Mutating a minibinder against a sporulation protein

The target is stage 0 sporulation protein A homolog from Eubacterium sp., or possibly one domain of it: MASILIIEDELSIAELERDYLEIAGYEVTVASTGAQAMEFVSNKNYDLYIIDIMLPDMDGIDICRNIRRTTDRPIMMISAKDSEGDKIRSFNVGADDYMTKPFSPSEMVARVKVKIERYSALKLRQTVDYDTLQYKNIRLDLDHRRVYVDDTEKELTVMEYSLLAFLLEHKGVVYSKEELYNIVWKGDATEDSTTTVAVHIKKLREKIEKNPSKPTIIETIWGVGYRIGEA

The starting design is an 86-residue helical minibinder: SDDDEEADEEIEALREQLFAAMDRIEEALDNGEEPDEGDIDRARDLFRQLMAAIRKRPDYKEILERFENAEIFARLLALILRFRRR

The site on the target includes the helical residues S12, I13, E15, L16, D19, Y20, I23, P105 and S106, the strand residue E8, and the loop residues D9, E10, A80 and K101 to S104. All structures and effects on binding here come from a prediction model, and none from laboratory measurement. Each round mutates the best design so far and is compared with it. The starting design has no reliably predicted position on the target.

Is R55W an upgrade? No, a predicted downgrade. A bulky aromatic ring replaces a positive charge in the binder's second helix. Neither version docks reliably, so contacts cannot explain the decline.

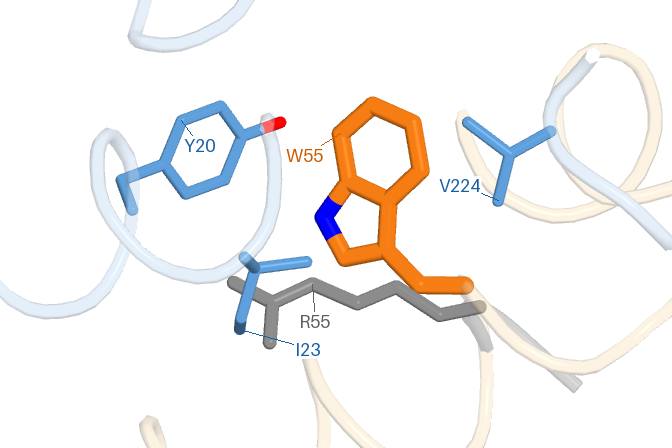
R55W near target Y20, I23 and V224, with the old binder overlaid on the new pose, the old side chain gray, the new one orange and target residues blue. In every panel, a dashed line is a polar contact in that particular model; the discussion ignores those that don't recur across predictions.

Does L76P damage the interface? Yes, predicted binding suffers. The binder's placement remains uncertain, but proline lacks the backbone NH that helices use for hydrogen bonding, so it may disrupt the fourth helix.

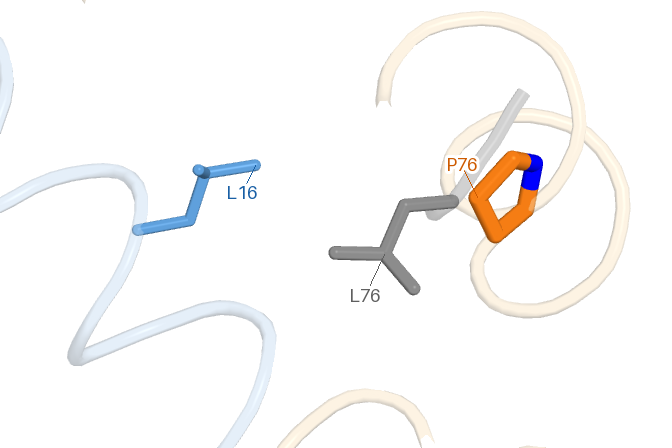
L76P with target L16.

What happens to binding with R44H + F73M? It is predicted to decrease. The second helix loses a dependable positive charge and the fourth an aromatic ring. Without a credible complex, neither mutation can be singled out.

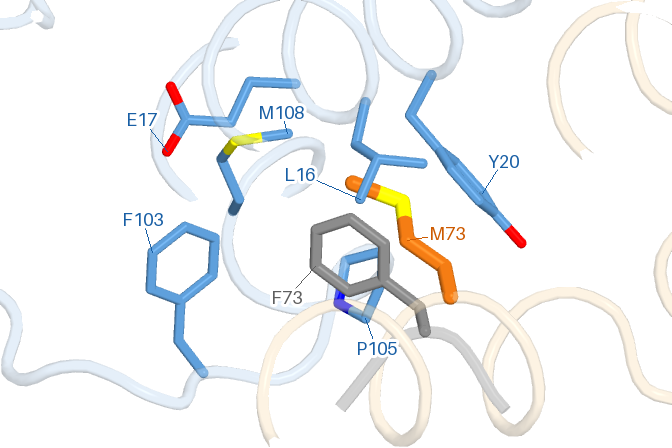
F73M with target L16, Y20, F103 and P105.

Is R55E + L77K an upgrade? No, the model makes it a downgrade. One mutation reverses a charge and the other puts a charge in place of a hydrophobic side chain. There are still no trustworthy contacts to interpret, and the starting design stays.

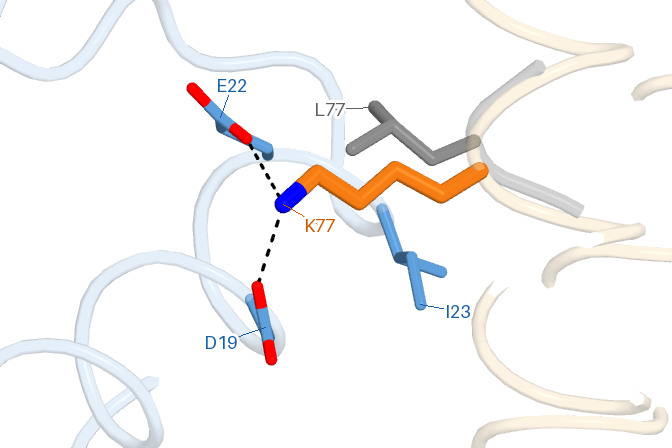
L77K near target D19, E22 and I23, with the old binder overlaid on the new pose.

Does A74T harm the interface? No, it likely benefits predicted binding. The binder now takes a definite position, with T74 in its fourth helix hydrogen bonding to the backbone of target F103. Threonine brings a hydroxyl that alanine lacks, which may help locate the helix against this loop. A74T is carried forward.

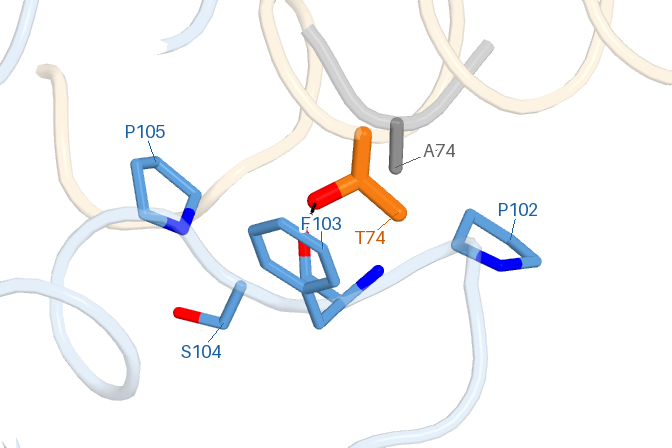
A74T with target P102, F103, S104 and P105.

What does R55K + L77M do to binding? Predicted binding increases. Binder K55 rests against target I23, as the arginine did. Binder M77 keeps the leucine's contacts with target I13, P102 and F103 and also reaches E17 and K101. Flexible, unbranched methionine may fit this largely hydrophobic patch better, although the pair does not isolate its effect. Both mutations are kept.

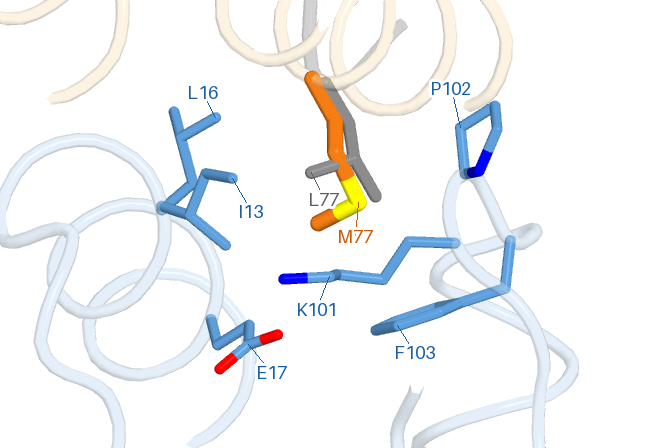
L77M with target I13, L16, E17, K101, P102 and F103.

Is L81T an upgrade? Yes, a predicted upgrade. In the fourth helix, the leucine lay against target I13, K101 and P102, whereas the smaller threonine meets target A80. The binder shifts: its R44 trades a salt bridge with target E15 for one with E10, its F47 gains target S12, and its M51 leaves target Y20. Less bulk may let the whole binder settle more favorably. The best design so far now carries A74T + R55K + L77M + L81T.

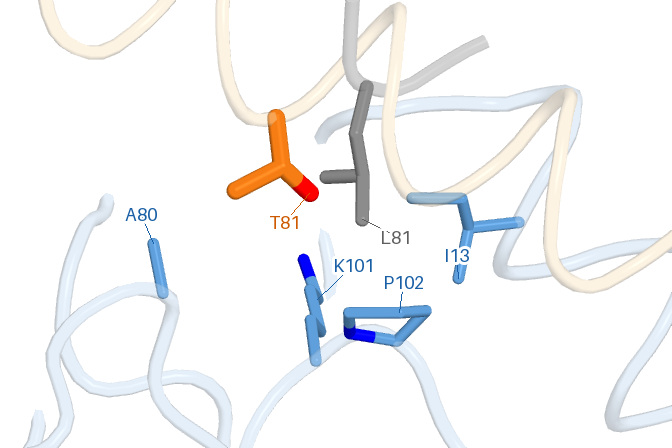
L81T with target I13, A80, K101 and P102.

Does E68D + M77F damage the interface? Yes, predicted binding suffers badly, and the binder no longer docks reliably. E68, in its third helix, had hydrogen bonded to target Y20, S104 and S106, including the S106 backbone, and lain against P105. Aspartate may be too short for that network, while a rigid ring may not fit where M77 met target I13 and K101 to F103. Either could be responsible.

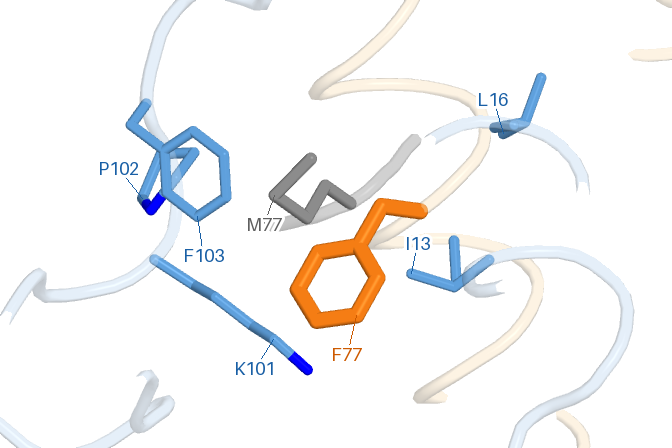
M77F with target I13, L16, K101, P102 and F103.

What happens to binding with M51I + A78L? It is predicted to fall sharply. Binder M51, in the second helix, lay against target D19, but the shorter, branched isoleucine only grazes L16 and D19. Binder L78 touches target P102 just as alanine did, and binder R85 gains a hydrogen bond to the backbone of target A80. Lost reach or added crowding may matter, but these modest changes do not explain so large a drop.

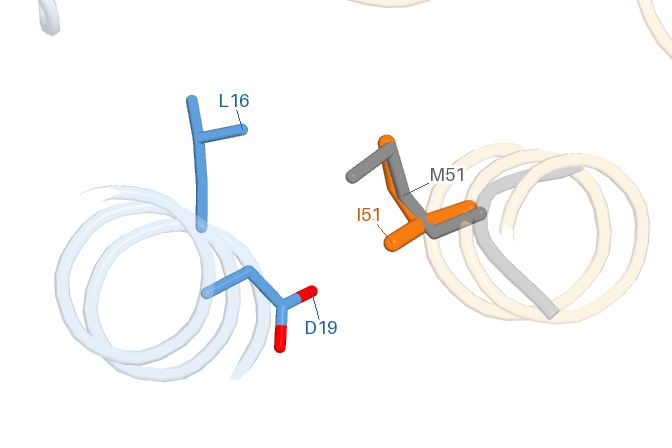
M51I with target L16 and D19.

Is R44S an upgrade? No, a large predicted downgrade. Binder R44 lay against target E10 and formed a salt bridge with it, while serine makes a hydrogen bond to target S12 instead. The binder shifts, its K55 loses the salt bridge it had by now formed with target D19, and its R48 comes close to the like charge of target R18. The long, positive arginine probably helps hold the second helix in register along this acidic surface.

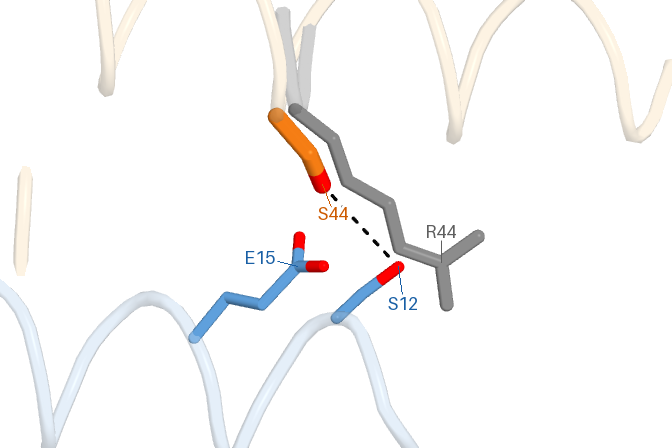
R44S with target S12 and E15, with the old binder overlaid on the new pose.

Does R48H + K55E hurt the interface? Yes, predicted binding suffers. The binder gives up salt bridges from R48 to target E15 and from K55 to target D19. H48 hydrogen bonds to D19, E55 lies against target I23, and in the shifted complex binder R44 moves from target E10 to E15. Making this helix less positive plausibly weakens its attraction to the acids opposite.

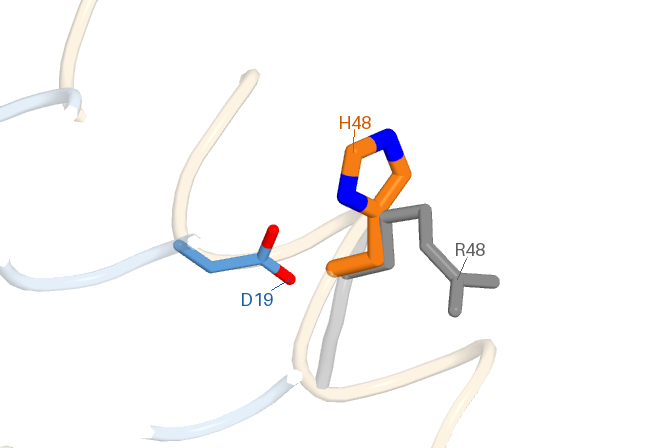
R48H with target D19, with the old binder overlaid on the new pose.

What does L64N + E68L do to binding? Predicted binding decreases greatly. In the binder's third helix, N64 still touches and hydrogen bonds to target Y20, but L68 finds no lasting partner. A leucine side chain cannot replace glutamate's hydrogen bonds to target Y20, S104 and S106. That loss is the likelier cause, though the more polar residue at 64 may contribute.

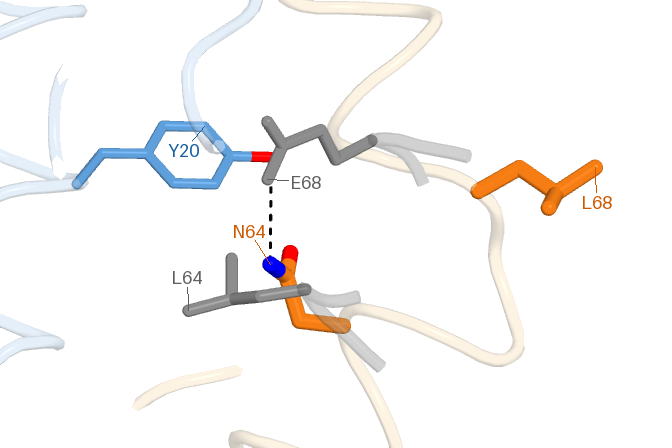
L64N + E68L with target Y20, with the old binder overlaid on the new pose.

Is K61L an upgrade? No, a downgrade in the prediction. Binder K61, in the third helix, rests on target I23, while leucine scarcely reaches it. The backbone hydrogen bond between binder L64 and target Y20 also disappears. Lysine's long carbon chain seems to supply the packing here, so a more hydrophobic residue need not make a better contact.

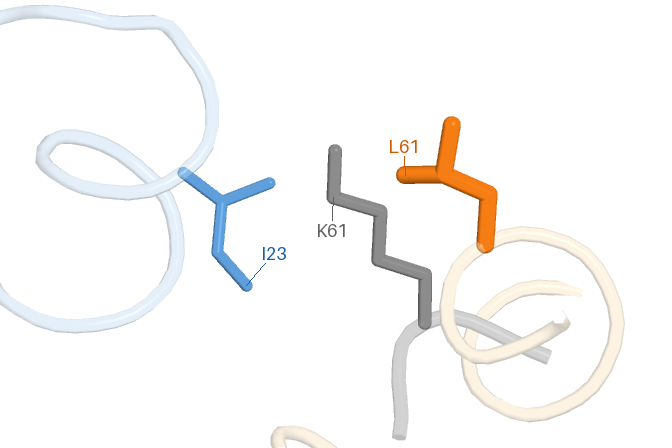
K61L with target I23.

Does K55Y damage the interface? Yes, predicted binding suffers severely. Tyrosine lies against target I23 and gives up lysine's salt bridge with D19. Binder T74 regains its hydrogen bond to the backbone of target F103, but binder F47 leaves S12 and the L64 backbone loses its bond to Y20. With the tryptophan and glutamate results, this suggests that position 55 prefers a slender, positive side chain.

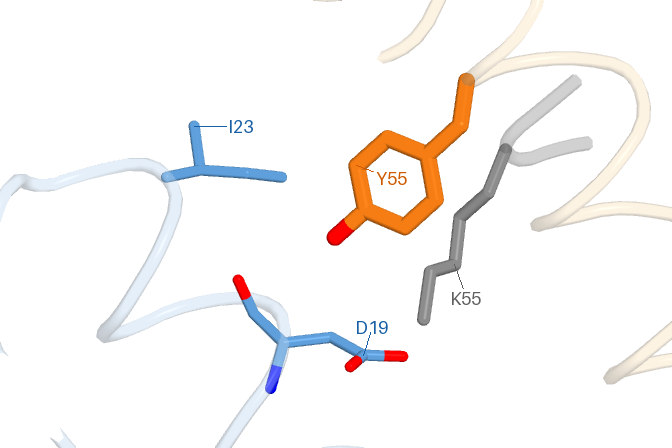
K55Y with target D19 and I23.

What happens to binding with I80M? Predicted binding stays about the same. Either side chain at this position in the binder's fourth helix lies against target E10. Binder R84 gains a salt bridge with target D52 and a hydrogen bond to the M54 backbone, but approaches the positive K101, while binder K61 loses target I23. The gains and losses may cancel, and isoleucine stays.

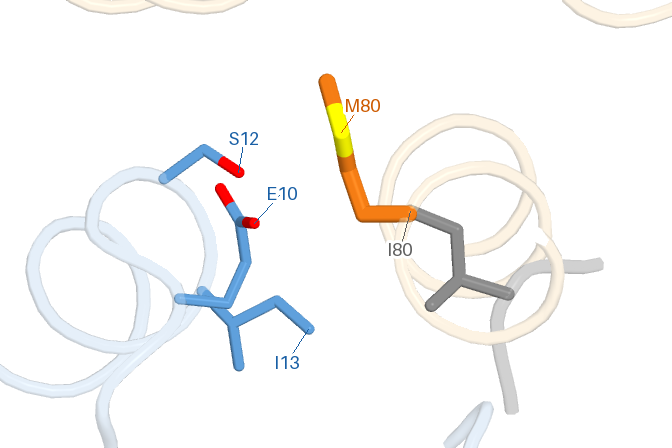
I80M with target E10, S12 and I13.

Is F47V + M77S an upgrade? No, a steep predicted downgrade. Binder F47 covered target S12 and L16, but valine only brushes L16. Serine at binder position 77 hardly reaches target I13, P102 and F103, and binder E68 loses its hydrogen bond to target Y20. Shrinking both side chains probably leaves hydrophobic surface poorly covered, though their shares cannot be separated.

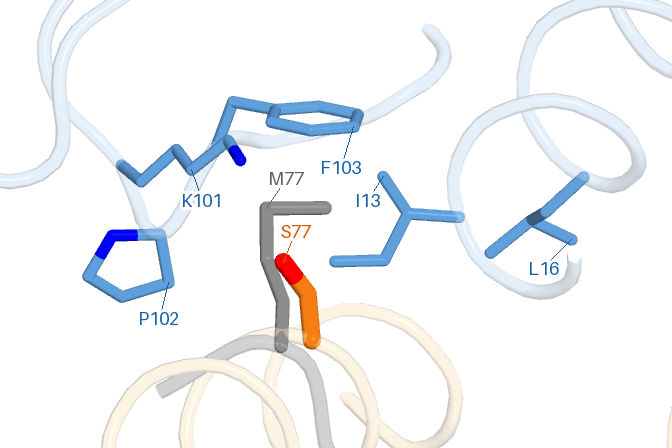
M77S with target I13, L16, K101, P102 and F103.

Does E68R + M77W harm the interface? Yes, predicted binding suffers heavily, and no dependable docking remains. Arginine puts a hydrogen bond donor where glutamate accepted bonds from target Y20, S104 and S106. Tryptophan may be too bulky for methionine's place beside target I13 and F103. Either change could unseat the binder.

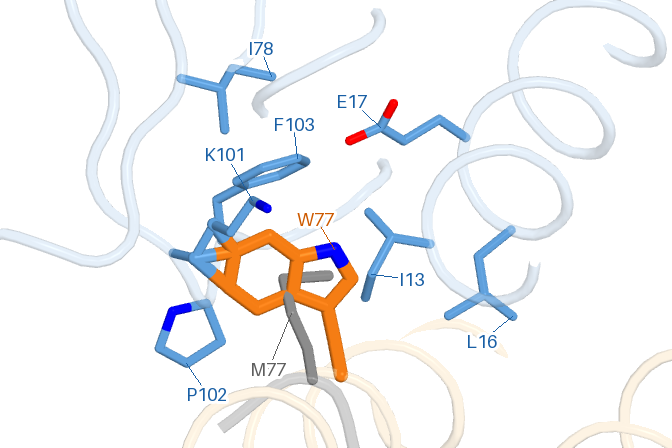
M77W with target I13, L16, K101, P102 and F103.

What happens to binding with M51R + L64F? It is predicted to increase. Where methionine only touched target D19, binder R51 forms salt bridges with E15 and D19. Binder F64 keeps the packing and backbone hydrogen bond with target Y20 and spreads onto D19 and I23. Binder R44 no longer packs against target E10, though their salt bridge remains, and binder R84 loses a salt bridge with target E8. Better charge pairing and broader packing could each contribute, and both mutations are kept.

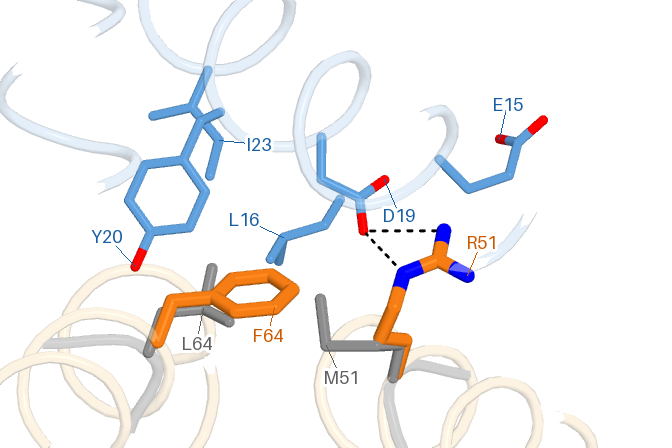
M51R + L64F with target E15, L16, D19, Y20 and I23.

The best design overall carries M51R + R55K + L64F + A74T + L77M + L81T. It is predicted to bind far better than the start, with a confidently modelled interface.

Its sequence is: SDDDEEADEEIEALREQLFAAMDRIEEALDNGEEPDEGDIDRARDLFRQLRAAIKKRPDYKEIFERFENAEIFTRLMALITRFRRR

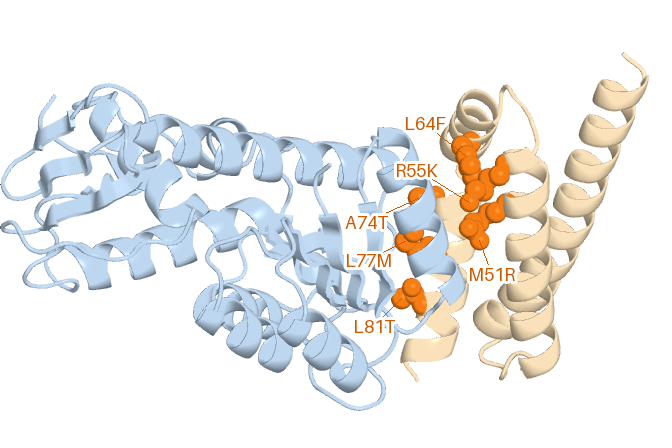
The final complex, with the target pale blue, the binder pale orange and the side chains that differ from the start as orange spheres.

Against this target, the predictions favor long, positive side chains facing the acidic residues: binder R44 at target E10, R51 at E15 and D19, K55 at D19, and R84 at D9 and E10. Beside these they favor hydrophobic cover, with binder F47 on target L16, F73 on L16, Y20 and P105, and F64 on Y20 and I23. Binder Y60 and the long chain of K61 also meet I23.

At the target's K101 to S106 stretch, the predictions favor glutamate at binder position 68 to accept hydrogen bonds from S104, S106 and nearby Y20, and flexible methionine at 77 against I13, P102 and F103. Small threonines suit binder positions 74, which ends up against target P102, and 81, beside target A80. Binder position 80 takes isoleucine or methionine about equally well.

The predictions disfavor removing positive charge from the second helix, aromatic rings at 55, leucine at 61 and proline at 76. They also disfavor designs that replace E68, shrink F47, or put a ring, a charge or a very small residue at 77, although those mutations only came in pairs and their individual costs remain uncertain.